How does a binder hold a surface where acidic side chains lie among aromatic rings, prolines and exposed backbone? It has to cover the nonpolar patches while giving partners to the polar groups it takes away from water. That is the problem at this site on a YchJ-like middle NTF2-like domain-containing protein from Gammaproteobacteria, and the binder is a nanobody.

Target sequence: MTDSPCPCGSAKPLDQCCGLYLSGKTYPKTAESLMRSRYSAYVLGNLPYLRLTWHPDTRPELDMDDLNTQWTRLEIVRSKQGLKRSVVEFRAWFQDGDMERALHEISLFKLYKKRWVYVEPLAEWP

Starting nanobody: QVQLQESGGGLVQAGGSLRLSCAASGRDASLSIMGWFRQAPGKEREFVAAVNRDGVLPYYADSVKGRFTISRDNAKNTVFLQMNSLKPEDTAVYYCAGMFSEVISRRPRNYAYWGKGTQVTVSS

Computed backbone of the complex, before any changes:
Amino acid sequence: MTDSPCPCGSAKPLDQCCGLYLSGKTYPKTAESLMRSRYSAYVLGNLPYLRLTWHPDTRPELDMDDLNTQWTRLEIVRSKQGLKRSVVEFRAWFQDGDMERALHEISLFKLYKKRWVYVEPLAEWP
Amino acid sequence: QVQLQESGGGLVQAGGSLRLSCAASGRDASLSIMGWFRQAPGKEREFVAAVNRDGVLPYYADSVKGRFTISRDNAKNTVFLQMNSLKPEDTAVYYCAGMFSEVISRRPRNYAYWGKGTQVTVSS
């Protein structure tokens, strides 16, 4: 279980990668690491972690029925790490029937109480 | 501030079709998620369908799956609901809704923006 590859695609075991964040042992220091850990949380159905890492002003009321997408892999396109505001562009691939398709997203992250949190998607790269 | 305006409602016989449109305007009108809810008299507002910006991840309520198709035109910030094989139980006010989120929700409370609604009436 803990020796399984991390869902985020880093090629590291889960317990040496996103598992450190998901377990609460530490928290991500960059928006990219936060984004990878949130992707892993979606794959594993870890709703508490998604809530914890979501800016409270933008956090929706989620339940497990909202997490039905069969994610298959993550591709980081680029990231811009700022002091208080960071952006990550990625493709999250998922199984759509017999086809693998990609959700292309640009995500905004901000410092909130000294931790990086997800805020919202952006329409275009800043 | 985003403003949503529905159109395309009306009266149609069972088995017929209607196409609803909803245009978003204002600052930040490029919503990440747009969708449709409906409310019949005496019932709670219920989820119908929603789709992300790319149009590649549509979600449908079980009651409309296979009959309704959601799509969007991002150049016009517009979402469409093609409703085929309409039944009398589809009669409701249909509301356009939108939110900024990475995940589609079936809960009305998660949607920040709402249209005023358009009536769809399906007669026998």

All structures and binding outcomes here come from computation, not measurement. Residues are numbered sequentially along each chain, without an antibody numbering scheme. Each variant is made from, and compared with, the best design so far, called the parent sequence.

## Variant 1: R53->N

What does R53->N, a shorter, neutral side chain in CDR2, do?

Result: Computed binding goes down sharply. Binder R53 rests against target A123, whereas with asparagine the nanobody has no reliable predicted placement. Arginine's reach or charge may matter here.

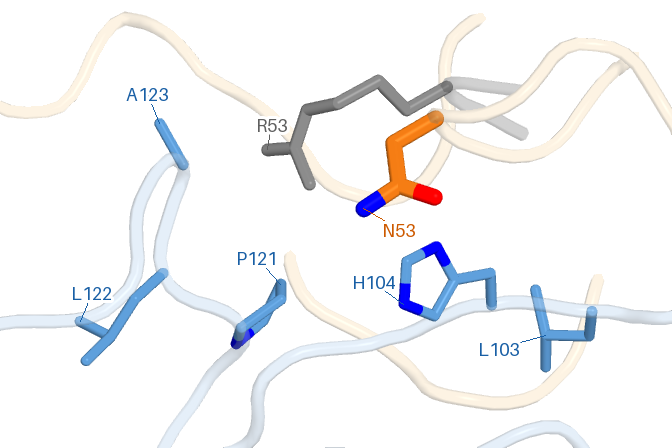
R53->N near target L103, H104 and P121 to A123, with the old side chain gray, the new one orange and target residues blue. Dashes in these pictures mark polar contacts in a single prediction; some don't hold up in repeat predictions, and the text doesn't count them.

## Variant 2: E102->M

How does E102->M, which makes a charged CDR3 residue nonpolar, fare?

Result: It comes out far behind in the prediction. Binder E102 forms a salt bridge with target R38, hydrogen-bonds to Y42 and, through its own backbone, to Y118, and lies against both tyrosines and W54. The variant cannot be placed with confidence, plausibly because methionine offers bulk without glutamate's polar interactions.

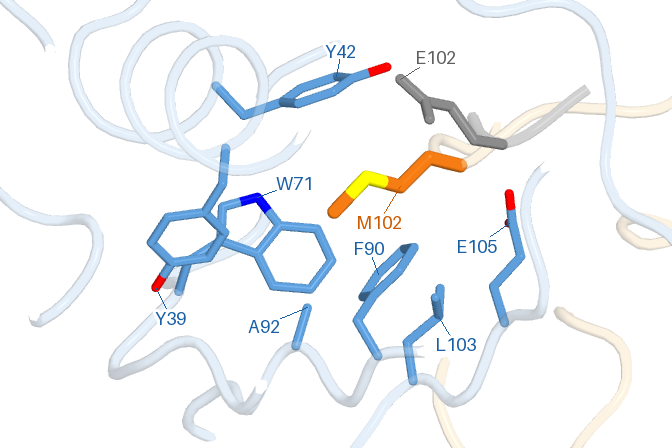
E102->M among target residues including Y39, Y42, W71 and E105.

## Variant 3: S32->R

What follows when S32->R puts a long, positive side chain in CDR1?

Result: The predicted effect is strongly negative. Binder S32 sits against target P121, and no dependable complex emerges with arginine. The position may have too little room for it.

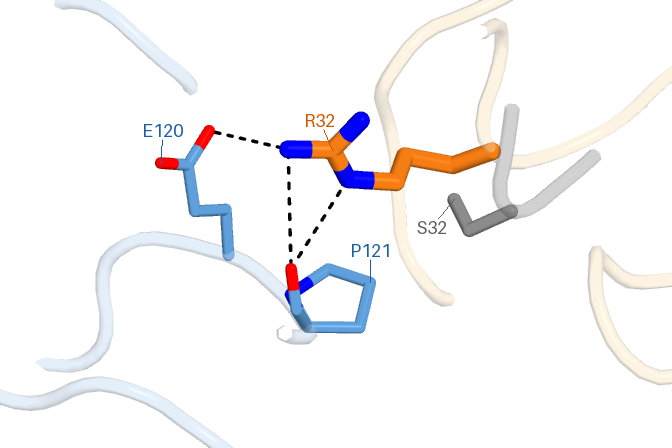
S32->R beside target E120 and P121.

## Variant 4: R106->Y

What happens when R106->Y trades a CDR3 charge for an aromatic ring?

Result: The mutation is expected to reduce affinity greatly. Binder R106 only grazes target D66, yet the variant's position on the target becomes uncertain. So faint a contact does not explain the loss, though longer-range attraction to the acidic surface could contribute.

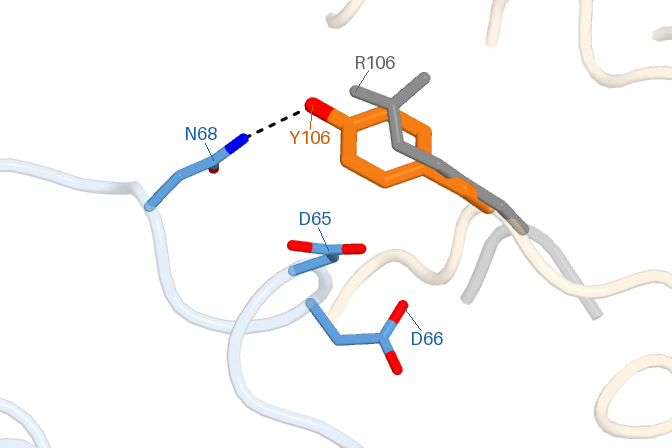
R106->Y near target D65, D66 and N68.

## Variant 5: S32->D/F100->L

How does S32->D/F100->L fare, adding an acid to CDR1 and removing a ring from CDR3?

Result: Computed binding goes down steeply. In the parent sequence, S32 meets target P121 and F100 brushes target E120 and P121, while the variant has no trustworthy pose. Target E120 might repel the aspartate, or leucine might fit poorly, but the two effects cannot be separated.

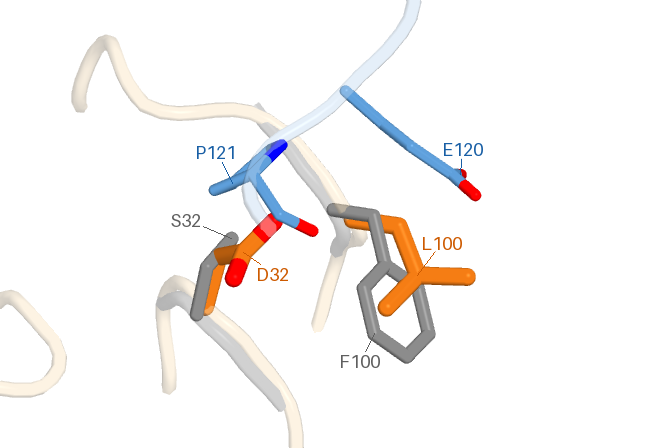
S32->D/F100->L laid onto the parent's pose, with target E120 and P121.

## Variant 6: Y59->K/I104->S

What comes of Y59->K/I104->S, a lysine in CDR2 and a small polar residue in CDR3?

Result: The pair comes out far ahead in the prediction and becomes the parent sequence. Where binder Y59 hardly reached target N68, K59 forms a salt bridge with target D66. Binder position 104 only skims D66, before and after.

Nearby, binder V56 and L57 gain contact with target L103, and L57 with target T69. Binder R53 leaves target A123, and binder D54 loses its hydrogen bond to the backbone of target H104. The new charge pair is a plausible cause of the gain, but neither mutation is tested alone.

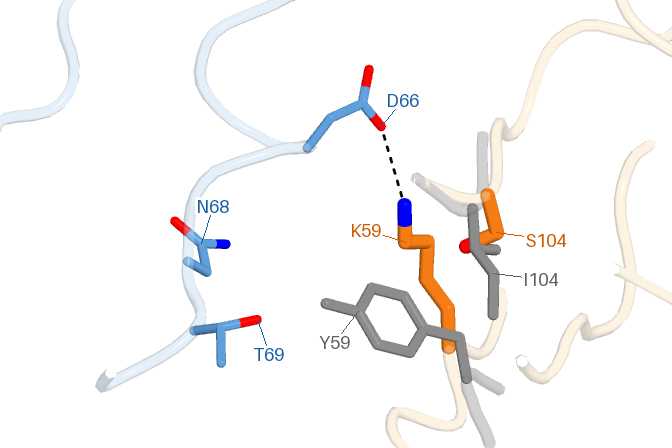
Y59->K/I104->S with target D66, N68 and T69.

## Variant 7: L31->A

What does trimming a CDR1 side chain with L31->A do?

Result: It is expected to enhance affinity and is carried forward. Binder L31 has no persistent target contact, but A31 nestles against target P121, L122 and A123. Binder R53 gains a hydrogen bond to the backbone of target L122, and binder V103 settles against target D66. The smaller side chain probably lets the loop approach more closely.

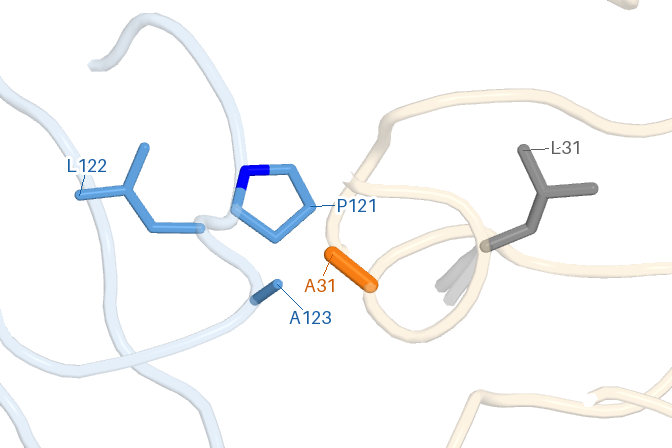
L31->A beside target P121, L122 and A123.

## Variant 8: R53->W

How does CDR2 respond to the broad aromatic side chain of R53->W?

Result: The predicted effect is large and negative. In this parent, R53 hydrogen-bonds to the target backbone at L122 and A123, while W53 bonds to it at H104 instead. Binder D54 and K59 also gain bonds to the target backbone, but binder A31 loses target P121 and binder V103 loses target D66. The new bonds apparently cannot make up for those that arginine's long arm supplies.

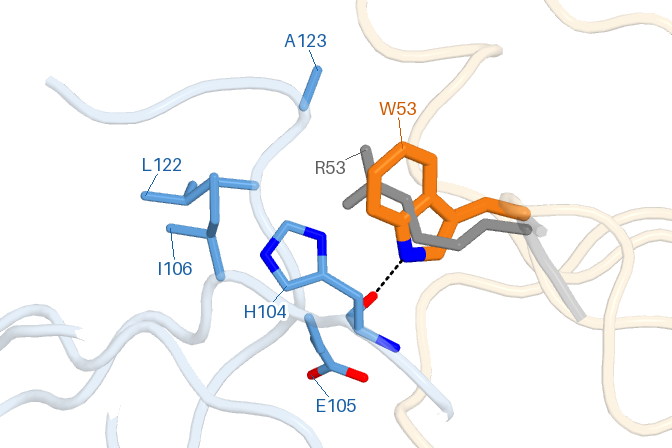
R53->W with target H104, E105, I106, L122 and A123.

## Variant 9: R107->K

What is the effect of R107->K, exchanging one positive CDR3 residue for another?

Result: Computed binding is essentially unchanged, and the parent sequence stays. Binder R107 lies along target E61 and forms salt bridges with both E61 and D63. Lysine keeps only the D63 bridge, and binder E102 loses contact with target W54. One charge pair may be enough here.

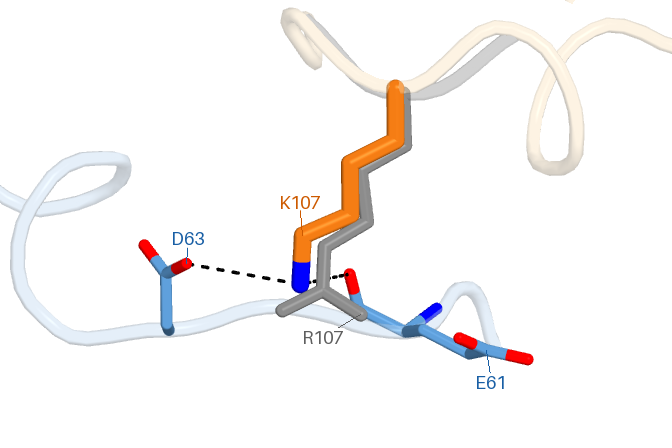
R107->K beside target E61 and D63.

## Variant 10: S101->F

What happens when S101->F adds a phenyl ring to CDR3?

Result: The variant falls far behind in the prediction. Binder S101 lightly touches target W54, P60, E105, Y118 and P121, whereas F101 presses on W54, T58 and P60. Binder D54 regains target H104 and binder V103 meets target Y42, but binder A31, E102 and V103 lose target L122, W54 and D66, respectively. Filling this space seems to displace the surrounding interface.

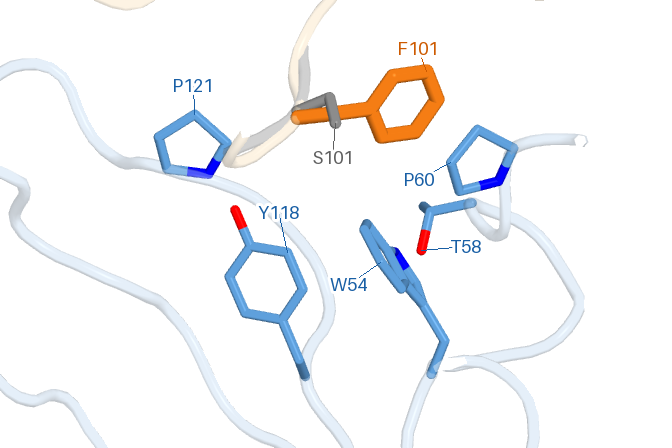
S101->F among target W54, T58, P60, Y118 and P121.

## Variant 11: S101->L

How does S101->L, an aliphatic side chain at the same position, fare?

Result: It is expected to reduce affinity substantially. Binder L101 contacts target W54 and P60 more fully than serine does. Again the binder gains contacts with target H104 and Y42, while its E102 parts from target W54 and both its A31 and R53 lose target L122. This suggests that the difficulty extends to hydrophobic bulk generally.

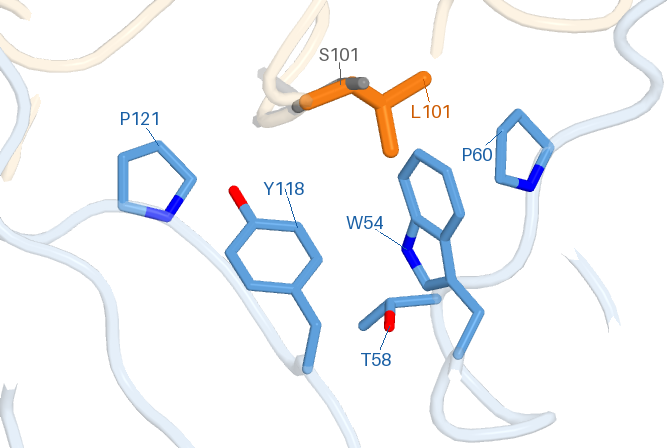
S101->L among target W54, T58, P60, Y118 and P121.

## Variant 12: F100->Y/R107->Y

What do two CDR3 tyrosines, F100->Y/R107->Y, bring?

Result: Computed binding goes down by a wide margin. In the parent, F100 leans on target P121 and R107 pairs with target E61 and D63, but the variant yields no convincing arrangement. Losing the positive charge could be responsible, since lysine is tolerated at 107, although the added hydroxyl at 100 could also matter.

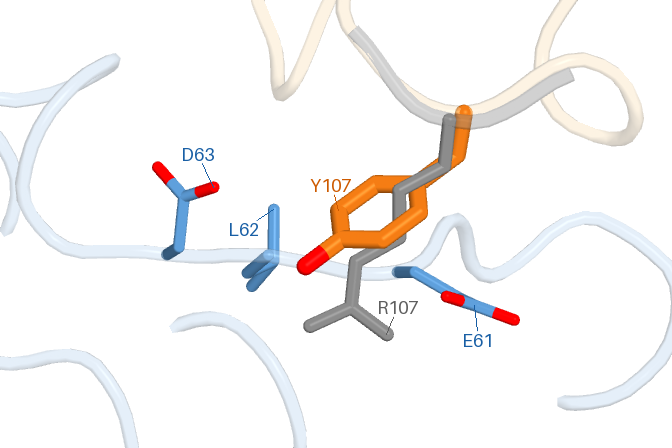
R107->Y near target E61, L62 and D63.

## Variant 13: N52->L/E102->N

What follows from N52->L/E102->N, a nonpolar residue in CDR2 and a neutral amide in CDR3?

Result: The variant comes out about level in the prediction and is not kept. Binder L52 touches target L103, as N52 does. Binder N102 gives up the salt bridge to target R38 but hydrogen-bonds to target Y42, E105 and Y118. Elsewhere, binder V103 gains target Y42 and binder L57 loses target L103.

Binder E102 sits close to the negative charge of target E105, so relief of that repulsion may offset the lost bridge. Set beside methionine, this suggests that position 102 needs hydrogen bonding more than charge, though the second mutation clouds the comparison.

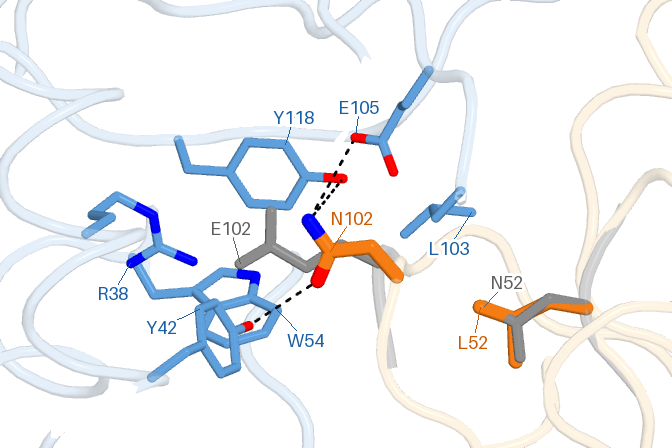
N52->L/E102->N with target R38, Y42, W54, L103, E105 and Y118.

## Variant 14: S32->A

What does removing a CDR1 hydroxyl with S32->A do?

Result: Computed binding goes up, and this becomes the parent sequence. At this stage neither serine nor alanine at binder position 32 holds a steady target contact, so direct contacts do not explain the gain. Binder D28 acquires a hydrogen bond to the backbone of target A123, while binder L57 loses target L103. Alanine may act through the shape of the loop.

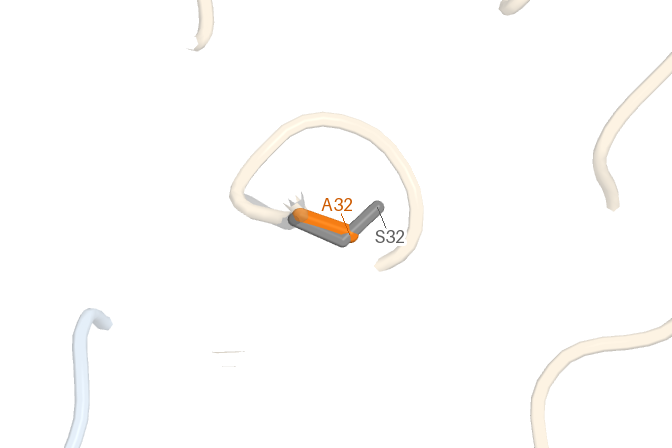
S32->A, with no target residue close enough to be drawn.

## Variant 15: S101->I

How does the beta-branched side chain of S101->I fare in CDR3?

Result: The predicted effect is heavily negative. Binder I101 turns serine's light touch on target W54 and P60 into packing, and the contacts with target H104 and Y42 reappear. However, binder D28 and R53 lose their bonds to the backbone of target A123, and binder V56 loses target L103. As with phenylalanine and leucine, local packing seems to cost contacts elsewhere.

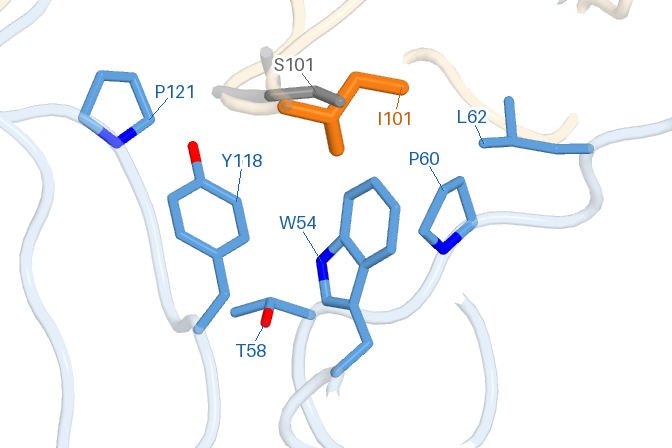
S101->I among target W54, T58, P60, L62, Y118 and P121.

## The final design

The best design carries L31->A/S32->A/Y59->K/I104->S. It comes out far ahead of the starting nanobody in the prediction, with a confidently modelled interface.

Final sequence: QVQLQESGGGLVQAGGSLRLSCAASGRDASAAIMGWFRQAPGKEREFVAAVNRDGVLPKYADSVKGRFTISRDNAKNTVFLQMNSLKPEDTAVYYCAGMFSEVSSRRPRNYAYWGKGTQVTVSS

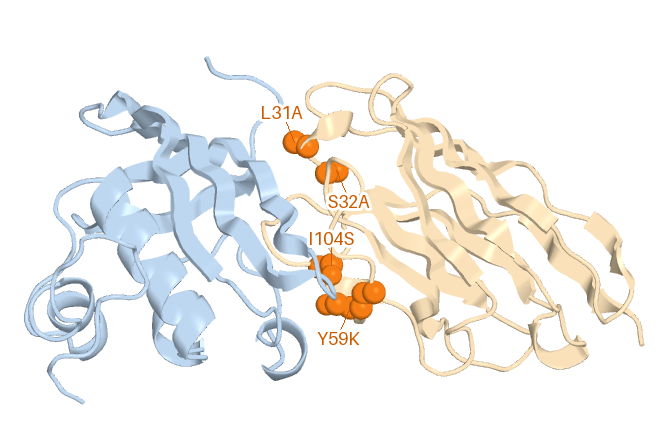
The whole final complex, with the target pale blue, the binder pale orange and the side chains that differ from the start as orange spheres.

## What this target wants from a binder

The predictions favor positive side chains facing the target's acids: binder K59 pairs with D66, R107 with D63 and R109 with E61. Lysine serves about as well at 107, and binder N110 hydrogen-bonds to the backbone of target E61. At binder position 102, they favor a polar group that can bond among target Y42 and Y118. Nonpolar binder V56 and L57 cover target F94, with V56 also reaching target L103.

Along target P121 to A123, the favored binder has small alanines at 31 and 32, F100 against the proline, and D28 and a long R53 bonding to the backbone.

They disfavor charged replacements at binder position 32, asparagine or tryptophan at 53, methionine at 102 and tyrosine for the arginine at 106 or 107, although aspartate at 32 and tyrosine at 107 appear only in paired mutations. They also favor keeping the small serine at 101, where every larger hydrophobic residue tried adds local packing yet sharply lowers computed binding.